The target is a DUF2202 domain-containing protein from Hyphomonas sp., possibly just one domain of it: MVPATSAAQAPLPEPVIEALHLALADERHALATYTIVLDRFGDVRPFINIARAEQRHIDALLPLYQRYGVAVPVDETEIDPRTETLDLKGLCEIGVAAEIENVRLYDEDLLPRVQNYPDIARVLNALRDASANNHLPAFQRCVARSGRPGYGAGGGRK

The starting binder is a nanobody: QVQLQESGGGLVQAGGSLRLSCTASGRTSLTQTMGWFRQAPGKDREFVAAINLDDGSTDNAGSVKGRFTISRDNAKNTVYLQMNSLKPEDTAVYYCAASFLAYWGRESDYKYWGQGTQVTVSS

Predicted starting complex, target first:
Amino acid sequence: MVPATSAAQAPLPEPVIEALHLALADERHALATYTIVLDRFGDVRPFINIARAEQRHIDALLPLYQRYGVAVPVDETEIDPRTETLDLKGLCEIGVAAEIENVRLYDEDLLPRVQNYPDIARVLNALRDASANNHLPAFQRCVARSGRPGYGAGGGRK
Amino acid sequence: QVQLQESGGGLVQAGGSLRLSCTASGRTSLTQTMGWFRQAPGKDREFVAAINLDDGSTDNAGSVKGRFTISRDNAKNTVYLQMNSLKPEDTAVYYCAASFLAYWGRESDYKYWGQGTQVTVSS
């Protein structure tokens, strides 16, 4: 009988492994970025809520690595220097652009790779839906309201 | 950022007990897991115990199961490691660590580390 570590699952094709790595790297990048925003501005919305969602997304991806015996890549996330300098409106504008790009990445690249793996597809679809239906609208609302007094790099939350 | 401060280390006789504390400060709102690792001289750092701060579930290394208990006081941002029935093999520097993820026992998931506290168990 084959040893029990990853023996219950056949090896994943390279394109599927790459899809997992891209999804994980994206979630790690988002969490790291929003952590810096929270360090600068406190637990401001939408960043605190989205950071917590990114934690859950990473925790949803990691079991797939274990199930299929895929080594989890080292977290080598690098932060866009603009994260340290933009005000909240600018950071929310970056968030809008990032979530739009993320939905396209999933729809056009990652989800097609994993369609034969229902467990992986379910997780990746949930991540895609969070970006499209929850995160993107939250960042868009942030951009709209940050044109009001009380938001800005020098003023903090008001 | 999260800062971790350990306390409670020291010298104890074999068979004795010791309680370590670790207090987290800074922005702790994303910290989901806190745990303890240890490093004996000349050895790799190894997992000891972890606790999920949200639901209180715990995980212990096999070598300390039944002897060490991790617990939390979320109001104080503090976790405790109660070490009973200590053996000379438990001699090590004990590090508190914190992660933004649910606990999994993997050292690489812990982003924040304390400076360590020495535990020495004499025979």

Numbering is sequential along each chain, with no antibody scheme. The site is mostly helical, running from the target's R28 to P63, with loop residues such as D43, V72 and D75 contributing. Nothing here is measured: structures and effects on binding all come from a model. Each mutant is compared with the parent sequence, the best design up to that point.

Q: What happens with R27G, in the binder's CDR1?

A: The mutant underperforms badly in silico. R27 rests against the target's L38 and D39, forming a salt bridge with the latter. Glycine has no side chain for either job, and the model cannot place the binder reliably.

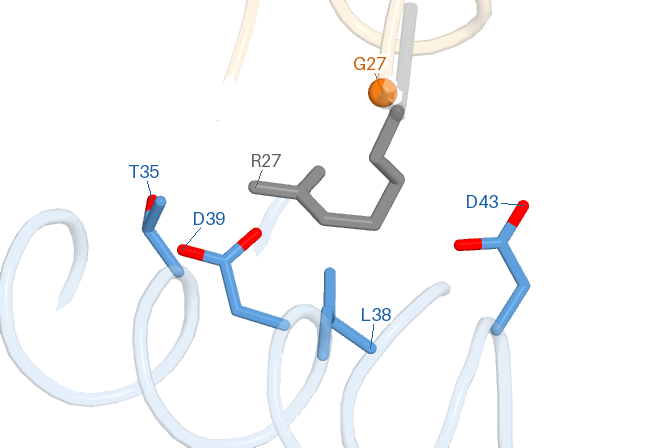
R27G overlaid on the parent's pose near target T35, L38, D39 and D43, with the old side chain gray, the new residue orange and the target blue. Here and below, any dashes link polar atoms that lie close in one sampled model; the text follows the consensus of the predictions, so the two can differ.

Q: How does R27V fare?

A: It is far less likely to bind, by the model. Valine is short and uncharged, so it cannot pair with the target's D39. The binder adopts a different pose, with V27 against target R122 and A126.

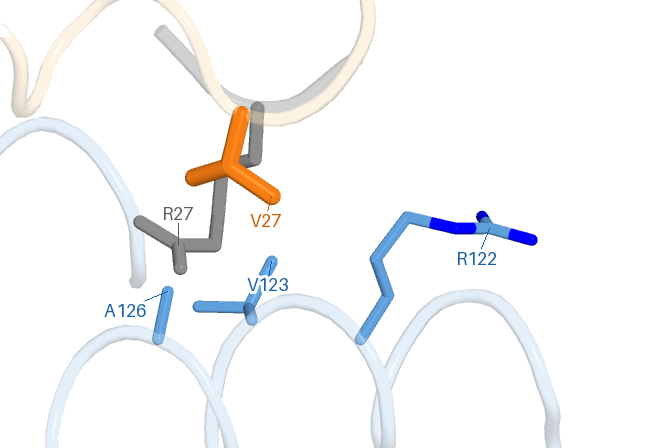
R27V near target R122, V123 and A126, with the parent overlaid on the mutant's pose.

Q: What does A102E do in CDR3?

A: It is predicted to destabilize the complex severely. The backbone of A102 hydrogen-bonds to the target's D59. Glutamate probably brings unwelcome bulk and negative charge next to that acid, and no dependable pose emerges.

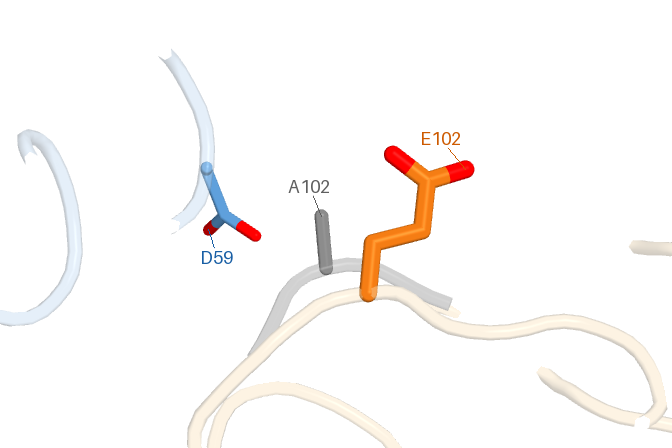
A102E overlaid on the parent's pose beside target D59.

Q: What about Q32T, in CDR1?

A: The modelled interface improves. Q32 only grazes the target's Q55 and D59, whereas T32 hydrogen-bonds to Q55. The shorter, less flexible threonine seems to hold its hydroxyl at a suitable distance. Q32T joins the parent sequence.

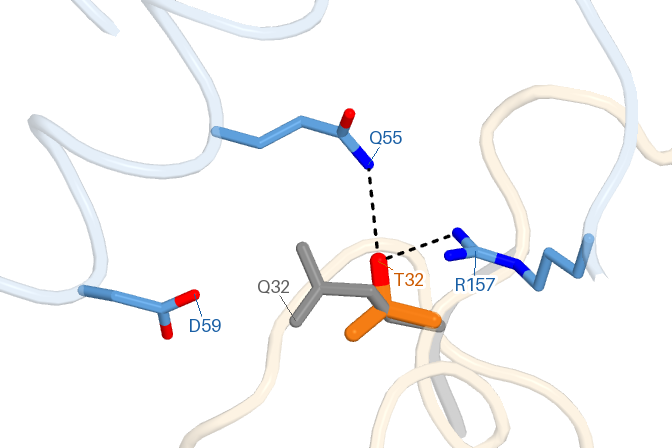
Q32T with target Q55, D59 and R157.

Q: What follows from S29A, also in CDR1?

A: The modelled interaction gets much weaker. S29 hydrogen-bonds to the target's D43, and alanine lacks the hydroxyl to do so. The pose becomes uncertain, suggesting that this small polar contact helps locate the loop.

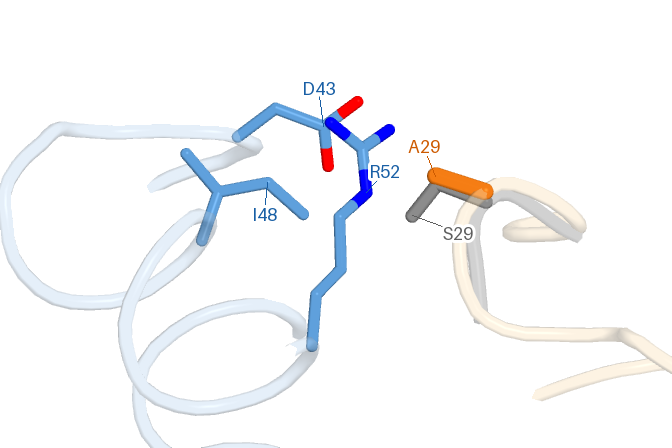
S29A with target D43, I48 and R52.

Q: How does R27S compare with the parent?

A: It underperforms in silico. In this parent, R27 lies against the target's L38 and G42, hydrogen-bonds to the L38 backbone and forms salt bridges with D39 and D43. Serine offers just a hydrogen bond to D39, apparently a partial substitute for arginine's reach and charge.

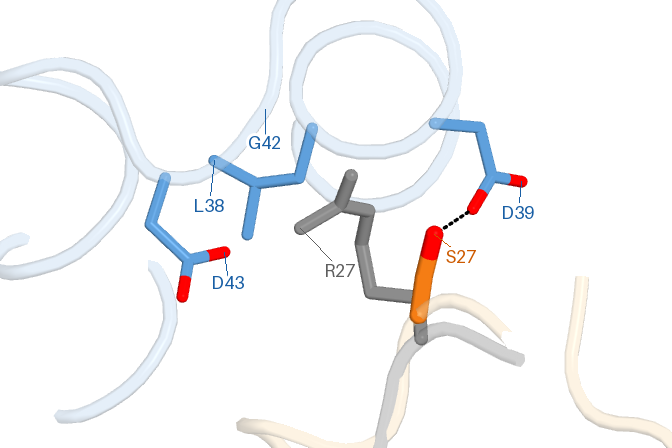
R27S with target L38, D39, G42 and D43.

Q: What is the effect of L53I, in CDR2?

A: The modelled interaction is essentially unchanged. L53 touches R157, in the target's glycine-rich tail, while isoleucine makes no consistent target contact. That touch therefore looks dispensable. The parent keeps leucine.

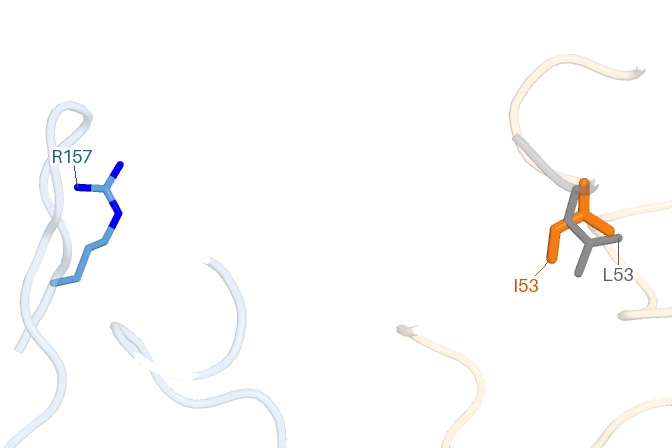
L53I beside target R157.

Q: What does the model make of A102I?

A: The mutant is much less likely to bind, by the model, and has no trustworthy pose. Isoleucine is uncharged, so repulsion cannot explain both substitutions at this position. More plausibly, there is little room where the backbone of A102 approaches the target's D59.

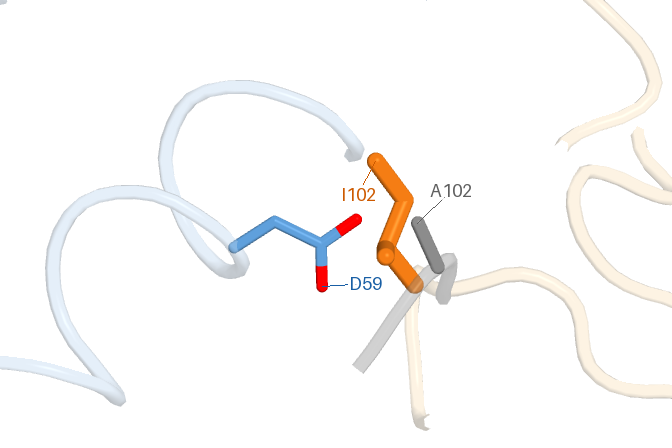
A102I beside target D59.

Q: And L101S, next door in CDR3?

A: The modelled interface deteriorates sharply. L101 nestles against the target's I58 and D59, and serine trades that for a hydrogen bond to D59. The pose shifts: the binder's L30 gains contact with target R52, and its Y103 with target D59. However, L30 leaves target Q55, and the backbones of L30 and F100 both lose their hydrogen bonds to it. Leucine's nonpolar bulk appears to seat the surrounding loops.

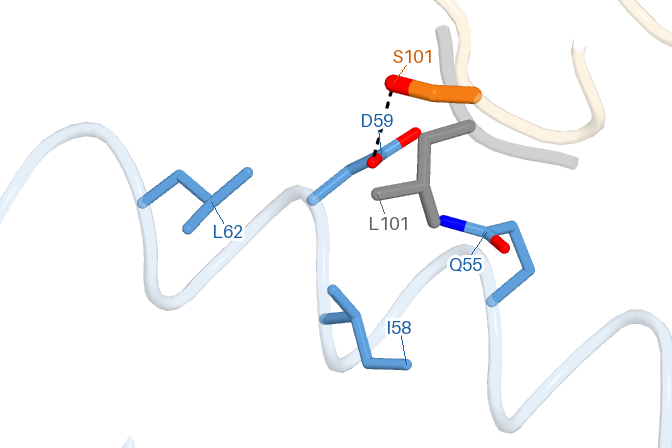
L101S with target Q55, I58, D59 and L62.

Q: What comes of R106S, further along CDR3?

A: It is predicted to destabilize the complex greatly. R106 touches the target's V72 but sits near the like-charged target R28. Serine removes that potential repulsion, yet the model finds no convincing pose. Arginine may matter for the V72 contact or for the loop's shape; the contacts do not settle which.

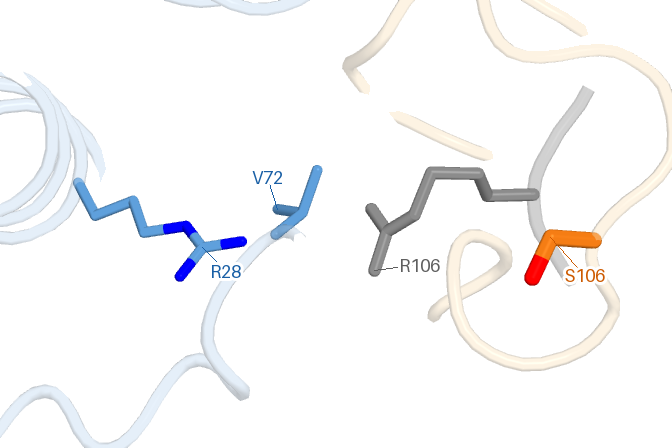
R106S with target R28 and V72.

Q: How does T31G, in CDR1, turn out?

A: This mutant falls far behind, underperforming in silico with an unresolved pose. T31 hydrogen-bonds to the target's R157 through its backbone, which glycine could also do. The contact does not explain the loss, but glycine's flexibility may loosen CDR1.

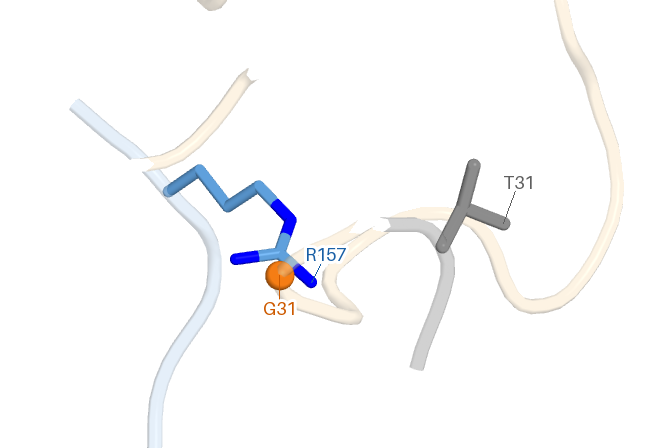
T31G overlaid on the parent's pose near target R157.

Q: What happens with D54Y, in CDR2?

A: The modelled interaction becomes far weaker, and the binder's placement is unreliable. D54 lies against the target's R157, and tyrosine replaces a small acid with a large neutral ring. Lost charge or a disturbed loop could be responsible, though this peripheral contact explains little by itself.

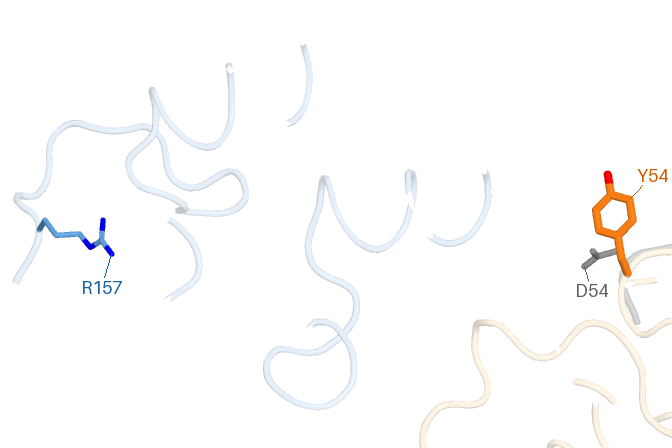
D54Y beside target R157.

Q: What does Y103N do in CDR3?

A: It outperforms the parent in silico. Y103 leans on the target's L62 and P63 and hydrogen-bonds to Q66, while its backbone bonds to D59. Asparagine gives up P63 and Q66 but retains the L62 contact and the backbone bond, adding hydrogen bonds to the side chain and backbone of D59. A compact amide seems to suit this acid's surroundings better than a ring. The parent sequence now carries Q32T and Y103N.

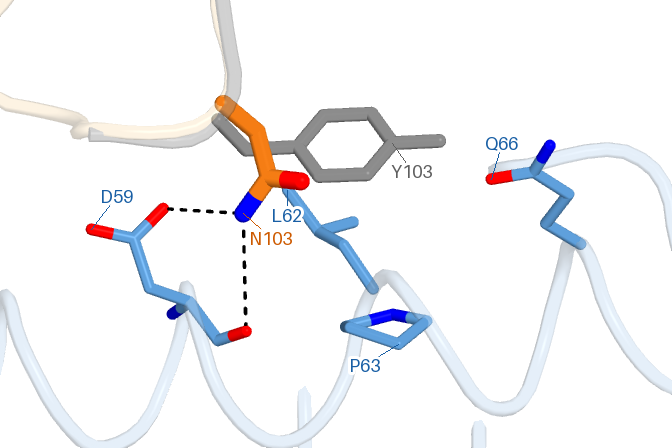
Y103N with target D59, L62, P63 and Q66.

Q: How does L101W fare?

A: By the model, it is far less likely to bind. Leucine's fit against the target's I58 and D59 gives way to an uncertain pose. Tryptophan is hydrophobic too, but much larger; taken with serine, this suggests that the spot selects for size as well as nonpolar character.

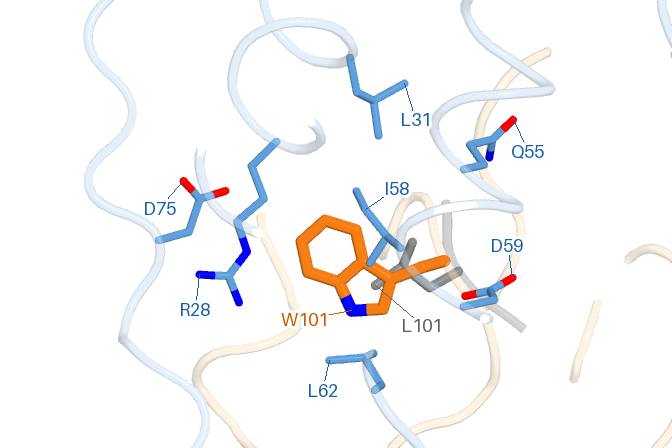
L101W with target R28, L31, Q55, I58, D59, L62 and D75.

Q: What about F100W, also in CDR3?

A: The modelled interface deteriorates severely. F100 sits against the target's L31, T35 and Q55, with a backbone hydrogen bond to Q55. Tryptophan stays aromatic, but its larger ring system probably does not fit, and the model settles on no reliable arrangement.

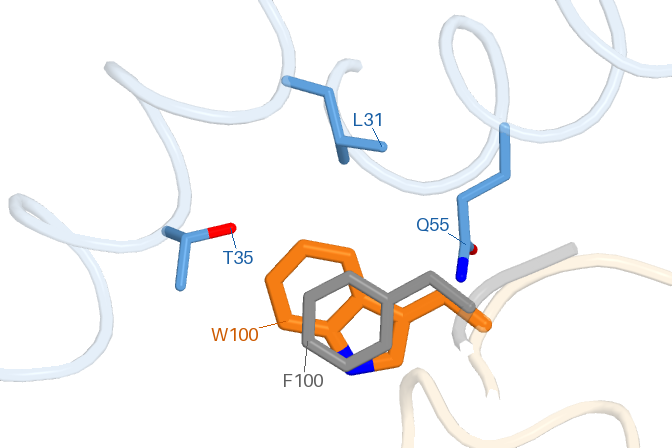
F100W with target L31, T35 and Q55.

Q: What is the effect of L30S, in CDR1?

A: A large destabilization of the complex is predicted. L30 covers the target's L38, A51 and Q55, and its backbone hydrogen-bonds to Q55. Small, polar serine presumably leaves that largely nonpolar patch unfilled, and the pose is no longer well defined.

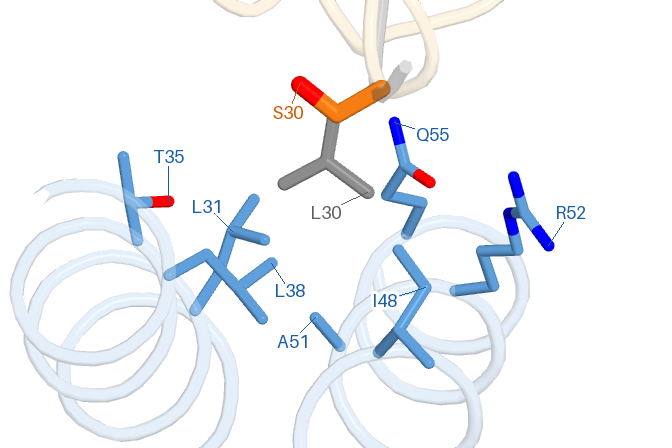
L30S overlaid on the parent's pose among target L31, T35, L38, I48, A51, R52 and Q55.

Q: What does L101S do now that the parent carries Y103N?

A: It again underperforms heavily in silico. Serine swaps leucine's contact with the target's I58 and D59 for a hydrogen bond to D59. The binder's L30 loses its contact and backbone bond with target Q55, and T32 loses its hydrogen bond there too. Once more, a CDR3 substitution costs contacts in CDR1.

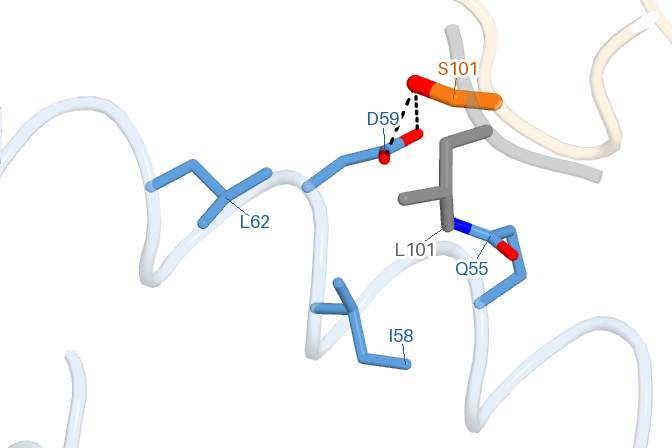
L101S in the Y103N background, with target Q55, I58, D59 and L62.

Q: How does R27K compare?

A: The modelled interaction gets much weaker. Here R27 lies along the target's L38 and G42, hydrogen-bonds to the L38 backbone and forms a salt bridge with D43. Lysine manages only a hydrogen bond to the backbone of D39. Positive charge alone seems insufficient; arginine's broad guanidinium group can probably bridge partners that the other residues tried cannot.

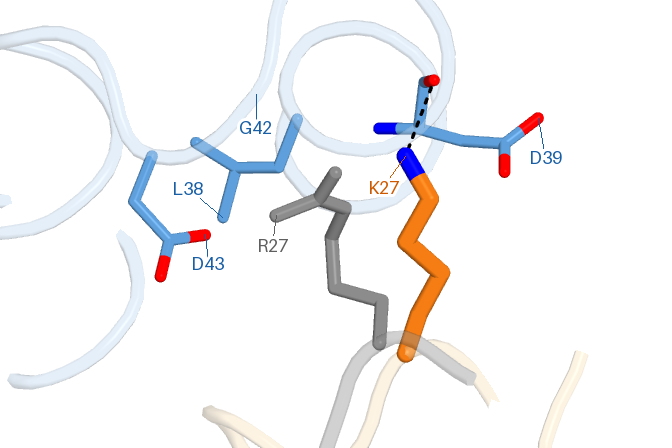
R27K with target L38, D39, G42 and D43.

The best design carries Q32T and Y103N. It far outperforms the starting nanobody in silico, and its interface is predicted with confidence: QVQLQESGGGLVQAGGSLRLSCTASGRTSLTTTMGWFRQAPGKDREFVAAINLDDGSTDNAGSVKGRFTISRDNAKNTVYLQMNSLKPEDTAVYYCAASFLANWGRESDYKYWGQGTQVTVSS

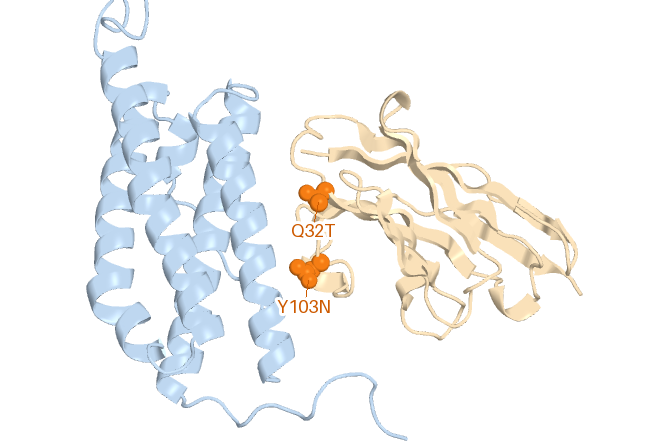
The final complex, with the target pale blue, the binder pale orange and the substituted side chains as orange spheres.

What the predictions favor is a close nonpolar fit against the target's helices, with hydrogen bonds focused on its Q55 and D59. On the binder, that means leucine at 30 for target L38 and A51, phenylalanine at 100 for target L31 and T35, and leucine at 101 for target I58. Compact polar side chains do well beside these: T32 for target Q55 and N103 for target D59, with a small alanine at 102. The acidic patch at target D39 and D43 favors the binder's R27 and the hydroxyl of S29. The binder's Q1 backbone also bonds to target D39, and its K111 pairs with target D75, though neither is varied here.

The predictions argue against serine at binder positions 30 or 101, tryptophan at 100 or 101, added bulk at 102, and replacing R27, even with lysine. They also favor keeping T31, D54 and R106, whose contacts alone say little about why they matter.